# Editing an antibody against a DUF4911 protein

The target is a DUF4911 domain-containing protein from Halobacteroidaceae, possibly just one domain of it: MTSTSIIKIKVPKQELAFIDKIIKAYEGLAMVTVIGTEGEIGLLRLEVTSGTKEDILKIIKDLQKKVNLEIVKK

The starting binder is an antibody Fv with a heavy chain (HC) and a light chain (LC): VH: QVKLVESGGGVVQPGRSLRLSCEASGFTDDDDDMHWVRQAPGKGLEWVAVIEQDTGIIYYADSVKGRFTISRDNSKNTVFMQMDSLRAEDTAVYYCHRYDVEGDYYFDYWGQGTLVTVSS VL: DIQMTQSPSTLSASVGDRVTITCRASQSINKALAWYQQKAGKAPKLLIYKASTLASGVPSRFSGSGSETDFTLTISSLQPDDVATYYCQQQKTSPLTFGQGTKVEIK

Numbering runs sequentially along each chain rather than following an antibody scheme. Binder residues carry HC or LC, and residues without a prefix belong to the target. All structures and binding effects here are computed, not measured.

The site lies mostly on the target's strands. The heavy chain faces the basic Lys8, Arg45 and Lys73, the hydrophobic Ile35 and Leu43, and the N-terminal loop around Ser3. The light chain lies along Met31 to Ile35 and reaches Asp20 and Lys24 on a helix. Each mutant is built on the working design, the best so far, and compared with it.

## LC K92R

LC Lys92, in CDR-L3, forms a salt bridge with Asp20 and a backbone hydrogen bond with Val34. Would you rate arginine here as positive, negative or null for predicted affinity?

Negative, most likely. LC Arg92 keeps both interactions, so its own contacts do not explain the decline. Elsewhere, LC Lys50 gains a salt bridge to Glu47, but HC Gly103 loses its hydrogen bond to Ser3, and LC Glu68 nears the like-charged Glu27. The edit is dropped.

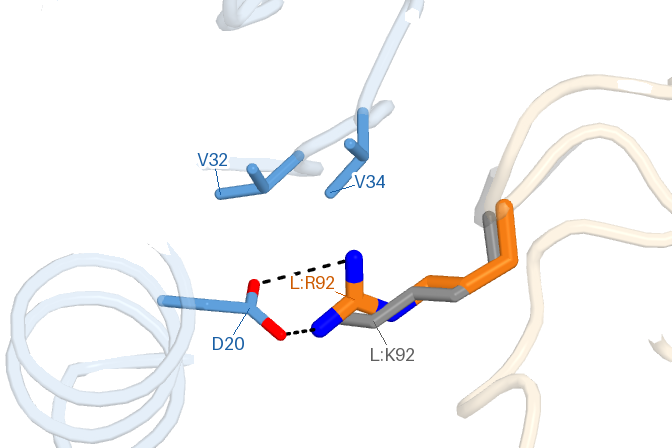
LC K92R beside the target's Asp20, Val32 and Val34, with the old side chain gray, the new one orange and target residues blue. Only one of the repeated predictions is pictured each time, with dashes for its possible hydrogen bonds; some don't hold up in repeat predictions, and the text doesn't count them.

## HC D30S/E52Y

HC Asp30, in CDR-H1, rests against Lys73. HC Glu52, in CDR-H2, touches Leu43 and forms a salt bridge with Lys8. With serine and tyrosine in their places, does predicted binding go up, go down or stay flat?

Down, and a long way. The model cannot place this mutant on the target with confidence. Removing acids from a basic patch while adding a bulky ring is a plausible cause, but neither edit can be blamed individually. Both are discarded.

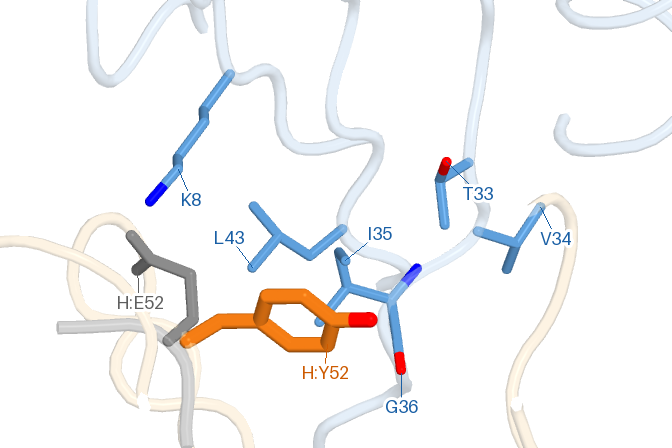
HC E52Y, laid onto the earlier design's pose, near the target's Lys8, Ile35 and Leu43.

## HC D104I

HC Asp104, in CDR-H3, hydrogen bonds to Ser3. In the model, does isoleucine tighten or loosen the complex?

It loosens the modelled complex severely, leaving no reliable binding geometry to inspect. Isoleucine's side chain cannot hydrogen bond and may be poorly suited to this polar end of the target. The aspartate stays.

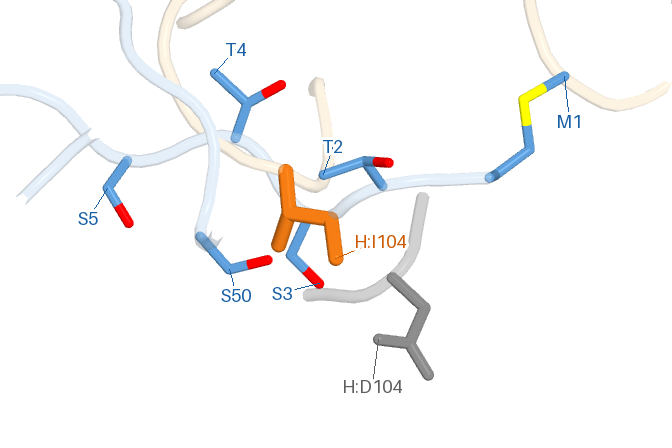
HC D104I, laid onto the earlier design's pose, beside the target's Met1 to Ser5 and Ser50.

## LC S94T

LC Ser94, in CDR-L3, hydrogen bonds to the backbones of Val34 and Ile35. Threonine adds a methyl group. What is that likely to do to binding?

Diminish it, the prediction says. LC Thr94 retains the hydrogen bonds and even packs against Ile35, but HC Asp33 loses its salt bridge to Arg45 and HC Gly103 its bond to Ser3. The branched side chain may shift how the antibody sits, though the contacts leave the cause uncertain. Serine is retained.

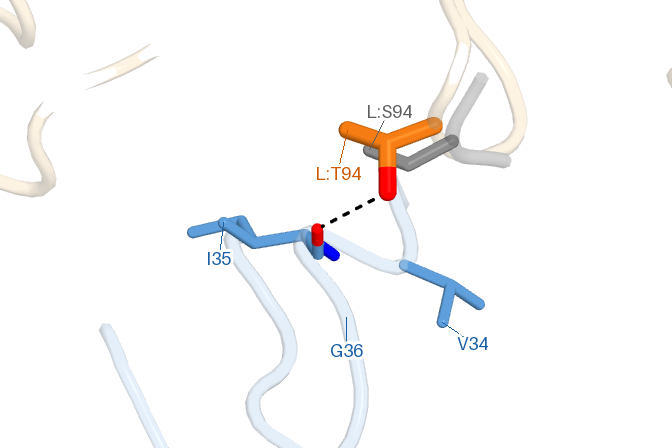
LC S94T next to the target's Val34, Ile35 and Gly36.

## HC I57F

HC Ile57, in CDR-H2, lies against Glu38 and Leu43. Would you keep a phenylalanine here or drop it?

Keep it, since predicted binding improves. HC Phe57 holds those contacts and extends over Gly36 and Thr37. Glycine leaves the backbone exposed, which probably suits a flat ring. Elsewhere, LC Lys50 pairs with Glu47 and LC Lys92 bonds to the Val32 backbone.

The links from HC Asp33 to Arg45 and HC Gly103 to Ser3 vanish here too, so losing them need not hurt a design overall. HC I57F joins the working design.

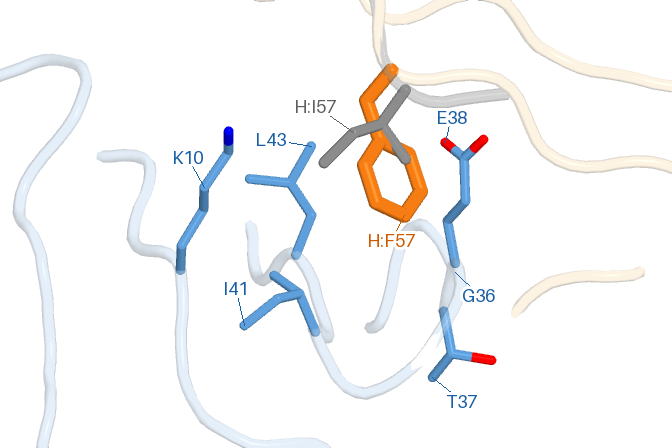
HC I57F with the target's Gly36, Thr37, Glu38 and Leu43.

## HC E52D/LC N30D

HC Glu52 now touches Ile35 and Leu43 while pairing with Lys8. LC Asn30, in CDR-L1, has no steady contact in the working design. With aspartate at both positions, is the mutant predicted to be better, worse or the same?

Better, in the model. The shorter HC Asp52 gives up Ile35 but keeps Leu43 and the salt bridge to Lys8. LC Asp30 gains a salt bridge to Lys24, although it also sits near the like-charged Asp20. The new charge pair is an appealing explanation, but neither edit is tested alone. Both are carried forward.

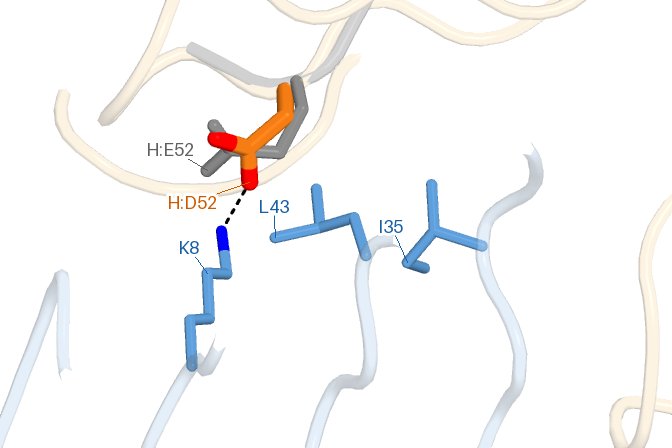
HC E52D near the target's Lys8, Ile35 and Leu43.

## HC T55V

HC Thr55, in CDR-H2, packs against Lys10 and Val72. Valine has nearly the same shape, with a methyl in place of the hydroxyl. Is the expected effect on affinity positive, negative or null?

Positive, most likely. HC Val55 stays against Val72 and lets go of Lys10, while HC Tyr59 picks up Thr37. A fully nonpolar side chain probably makes a better neighbor for the target's valine. The working design takes on this edit.

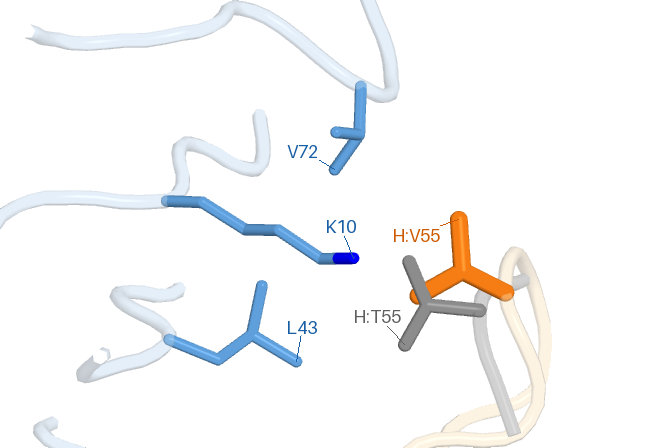
HC T55V beside the target's Lys10, Leu43 and Val72.

## HC D33I/LC Q91R

HC Asp33, in CDR-H1, forms a salt bridge with Lys8. LC Gln91, in CDR-L3, has a hydrogen bond to Thr33 that involves the backbone. With isoleucine and arginine in their places, is computed binding up, down or flat?

About flat in the model. HC Ile33 only grazes Lys8, Ile35 and Arg45, and LC Arg91 just brushes Thr33. HC Asp32 loses its salt bridge to Arg45, while HC Asp30 gains one to Lys73. These shifts may roughly cancel, and neither edit is adopted.

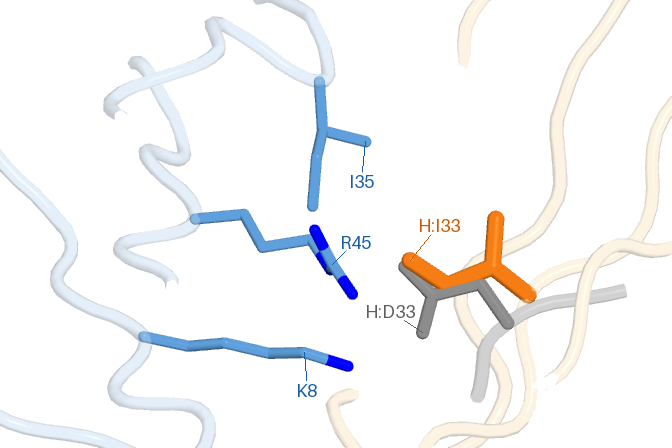
HC D33I with the target's Lys8, Ile35 and Arg45.

## HC D32R

HC Asp32, in CDR-H1, forms a salt bridge with Arg45. Does reversing its charge tighten or loosen the modelled complex?

It loosens it greatly in the model. HC Arg32 puts a positive charge close to Arg45, and LC Ala32 loses touch with Met31. The previous mutant lost the same salt bridge with no net cost, so repulsion or added bulk probably matters more than the missing pair. The edit is rejected.

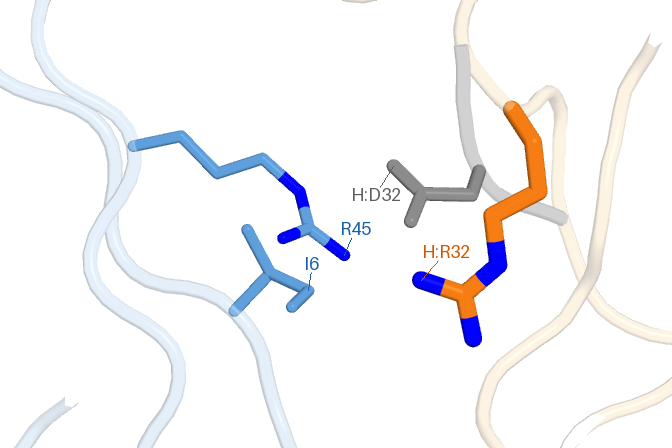
HC D32R near the target's Ile6 and Arg45.

## HC D33I

Here the isoleucine comes alone, again replacing the HC Asp33 that pairs with Lys8. What is it likely to do to binding?

Likely next to nothing, by the prediction. HC Ile33 again makes only glancing contact, and HC Asp32 again parts from Arg45. This time HC Asp31 forms a salt bridge with Lys8, which HC Asp52 and HC Asp54 also serve. With so many acids nearby, this one seems dispensable. The working design is unchanged.

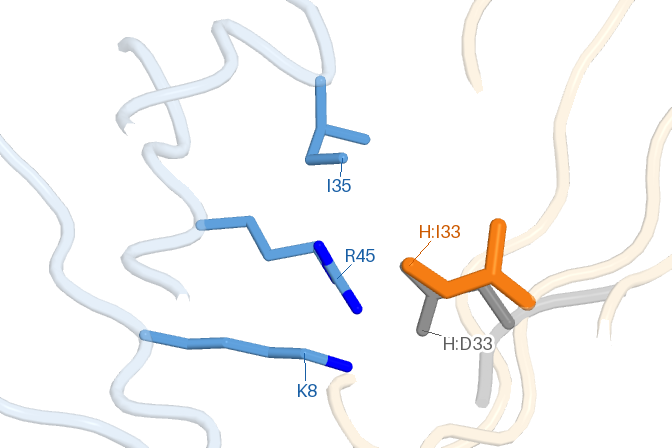
HC D33I as a single edit, beside the target's Lys8, Ile35 and Arg45.

## HC Y59N

HC Tyr59, in CDR-H2, covers Gly36 and Thr37. Would you keep an asparagine here or drop it?

Drop it, because predicted binding suffers. HC Asn59 reaches only Gly36, and the neighboring HC Phe57 slips off that glycine and touches Lys10. The two rings may work together to cover this stretch of strand, a job for which a small amide seems ill suited.

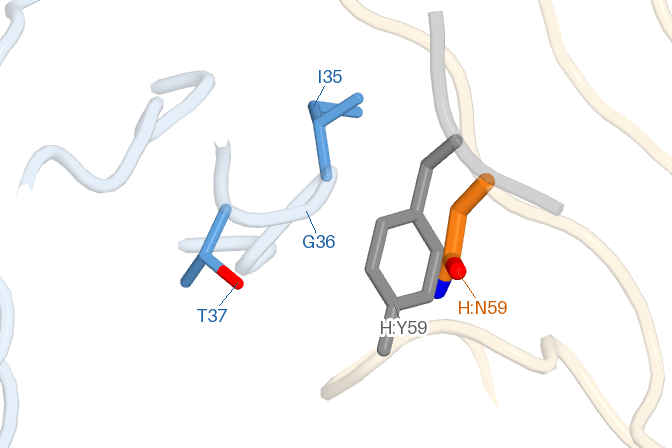
HC Y59N alongside the target's Ile35, Gly36 and Thr37.

## HC D54G

HC Asp54, in CDR-H2, packs against Lys8 and Lys73 and forms salt bridges with both. Is a glycine mutant expected to bind better than the working design, worse or the same?

Worse, as modelled. HC Gly54 has no lasting contact with the target. HC Asp32 picks up Lys8, but apparently cannot substitute for an acid placed between the lysines. Glycine may also make the loop more flexible. The aspartate is kept.

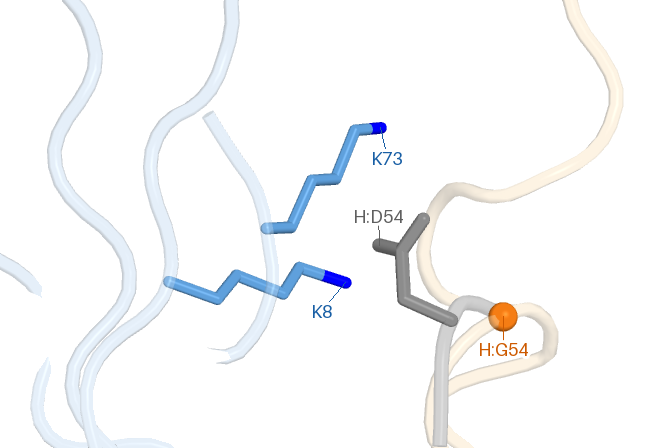
HC D54G with the target's Lys8 and Lys73.

## LC A55L

LC Ala55, in CDR-L2, makes no consistent contact with the target. Would you rate leucine as positive, negative or null for predicted affinity?

Null, most likely. LC Leu55 is also out of reach, which probably explains the lack of effect. Some heavy-chain contacts reshuffle, including the loss of the hydrogen bond from HC Tyr106 to Glu47, with no clear net consequence. The edit is left out.

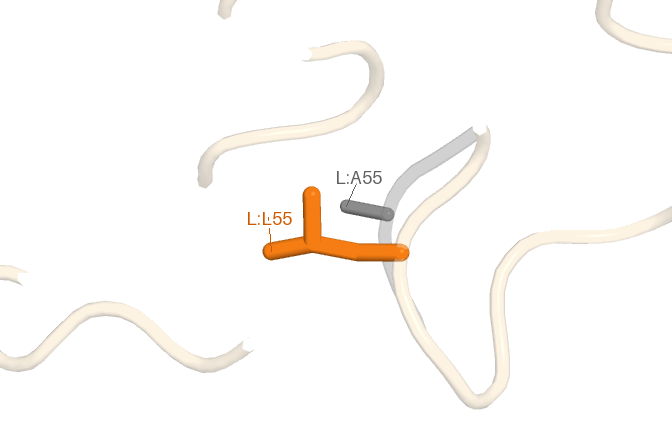
LC A55L, with no target residue close enough to be drawn.

## LC K92R/T93I

LC Lys92 pairs with Asp20 and bonds to the backbones of Val32 and Val34, while LC Thr93 leans on Val34. With arginine and isoleucine here, does predicted binding go up, go down or stay flat?

It is predicted to stay roughly flat. The new residues reproduce the old contacts. HC Glu102 gains a salt bridge to Lys73 as LC Glu68 loses one to Lys24. LC K92R alone was unfavorable earlier, but the working design has changed since, so LC T93I cannot be credited with a rescue. Neither edit is kept.

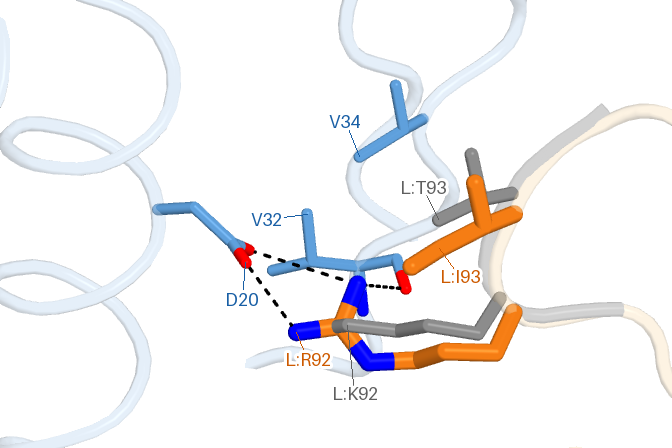
LC K92R/T93I beside the target's Asp20, Val32 and Val34.

## LC L96F

LC Leu96, in CDR-L3, has no stable contact with the target. In the model, does phenylalanine tighten or loosen the complex?

Neither, as the computed binding is about the same. LC Phe96 reaches Thr33, but LC Ala32 loses Met31, so the ring may simply trade one contact for another. Leucine stays.

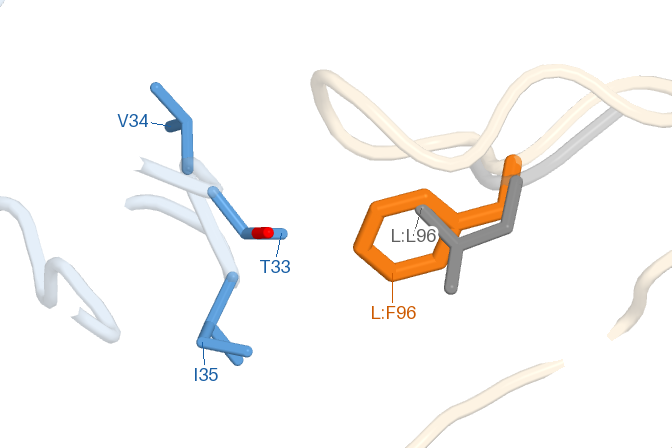
LC L96F near the target's Thr33, Val34 and Ile35.

## The resulting design

The best design overall carries HC E52D/T55V/I57F and LC N30D. It has a confidently modelled interface and is predicted to bind far better than the starting antibody.

Its sequence is: VH: QVKLVESGGGVVQPGRSLRLSCEASGFTDDDDDMHWVRQAPGKGLEWVAVIDQDVGFIYYADSVKGRFTISRDNSKNTVFMQMDSLRAEDTAVYYCHRYDVEGDYYFDYWGQGTLVTVSS VL: DIQMTQSPSTLSASVGDRVTITCRASQSIDKALAWYQQKAGKAPKLLIYKASTLASGVPSRFSGSGSETDFTLTISSLQPDDVATYYCQQQKTSPLTFGQGTKVEIK

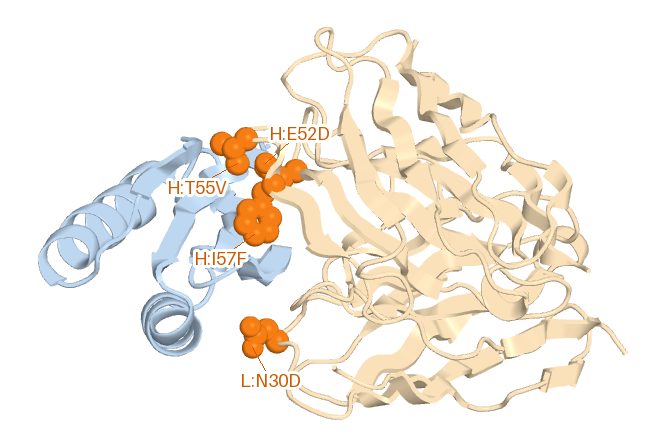
The whole final complex, with the target pale blue, the binder pale orange and the side chains that differ from the start as orange spheres.

## What this target wants

The predictions favor acids facing the basic patch: HC Asp54 between Lys8 and Lys73, HC Asp52 at Lys8, and HC Asp32 at Arg45. HC Asp33 appears replaceable. Next to that patch they favor aromatic rings at HC 57 and HC 59 over Gly36 and Thr37, and a small nonpolar side chain at HC 55 against Val72.

In the modelled light chain, LC Gln91, LC Lys92 and LC Ser94 hydrogen bond along Val32 to Ile35, and LC Lys92 also pairs with Asp20. LC Lys50 meets Glu47, while LC Asp30 and LC Glu68 meet Lys24. The support for aspartate at LC 30 and HC 52 comes only from their joint test.

The predictions argue most strongly against arginine at HC 32, isoleucine at HC 104 and the HC D30S/E52Y combination. They also disfavor stripping the side chain from HC 54, shrinking the ring at HC 59 to an amide, and branching at LC 94. Arginine at LC 92 shows no advantage over lysine, and extra hydrophobic bulk at LC 55 or LC 96 brings no expected gain.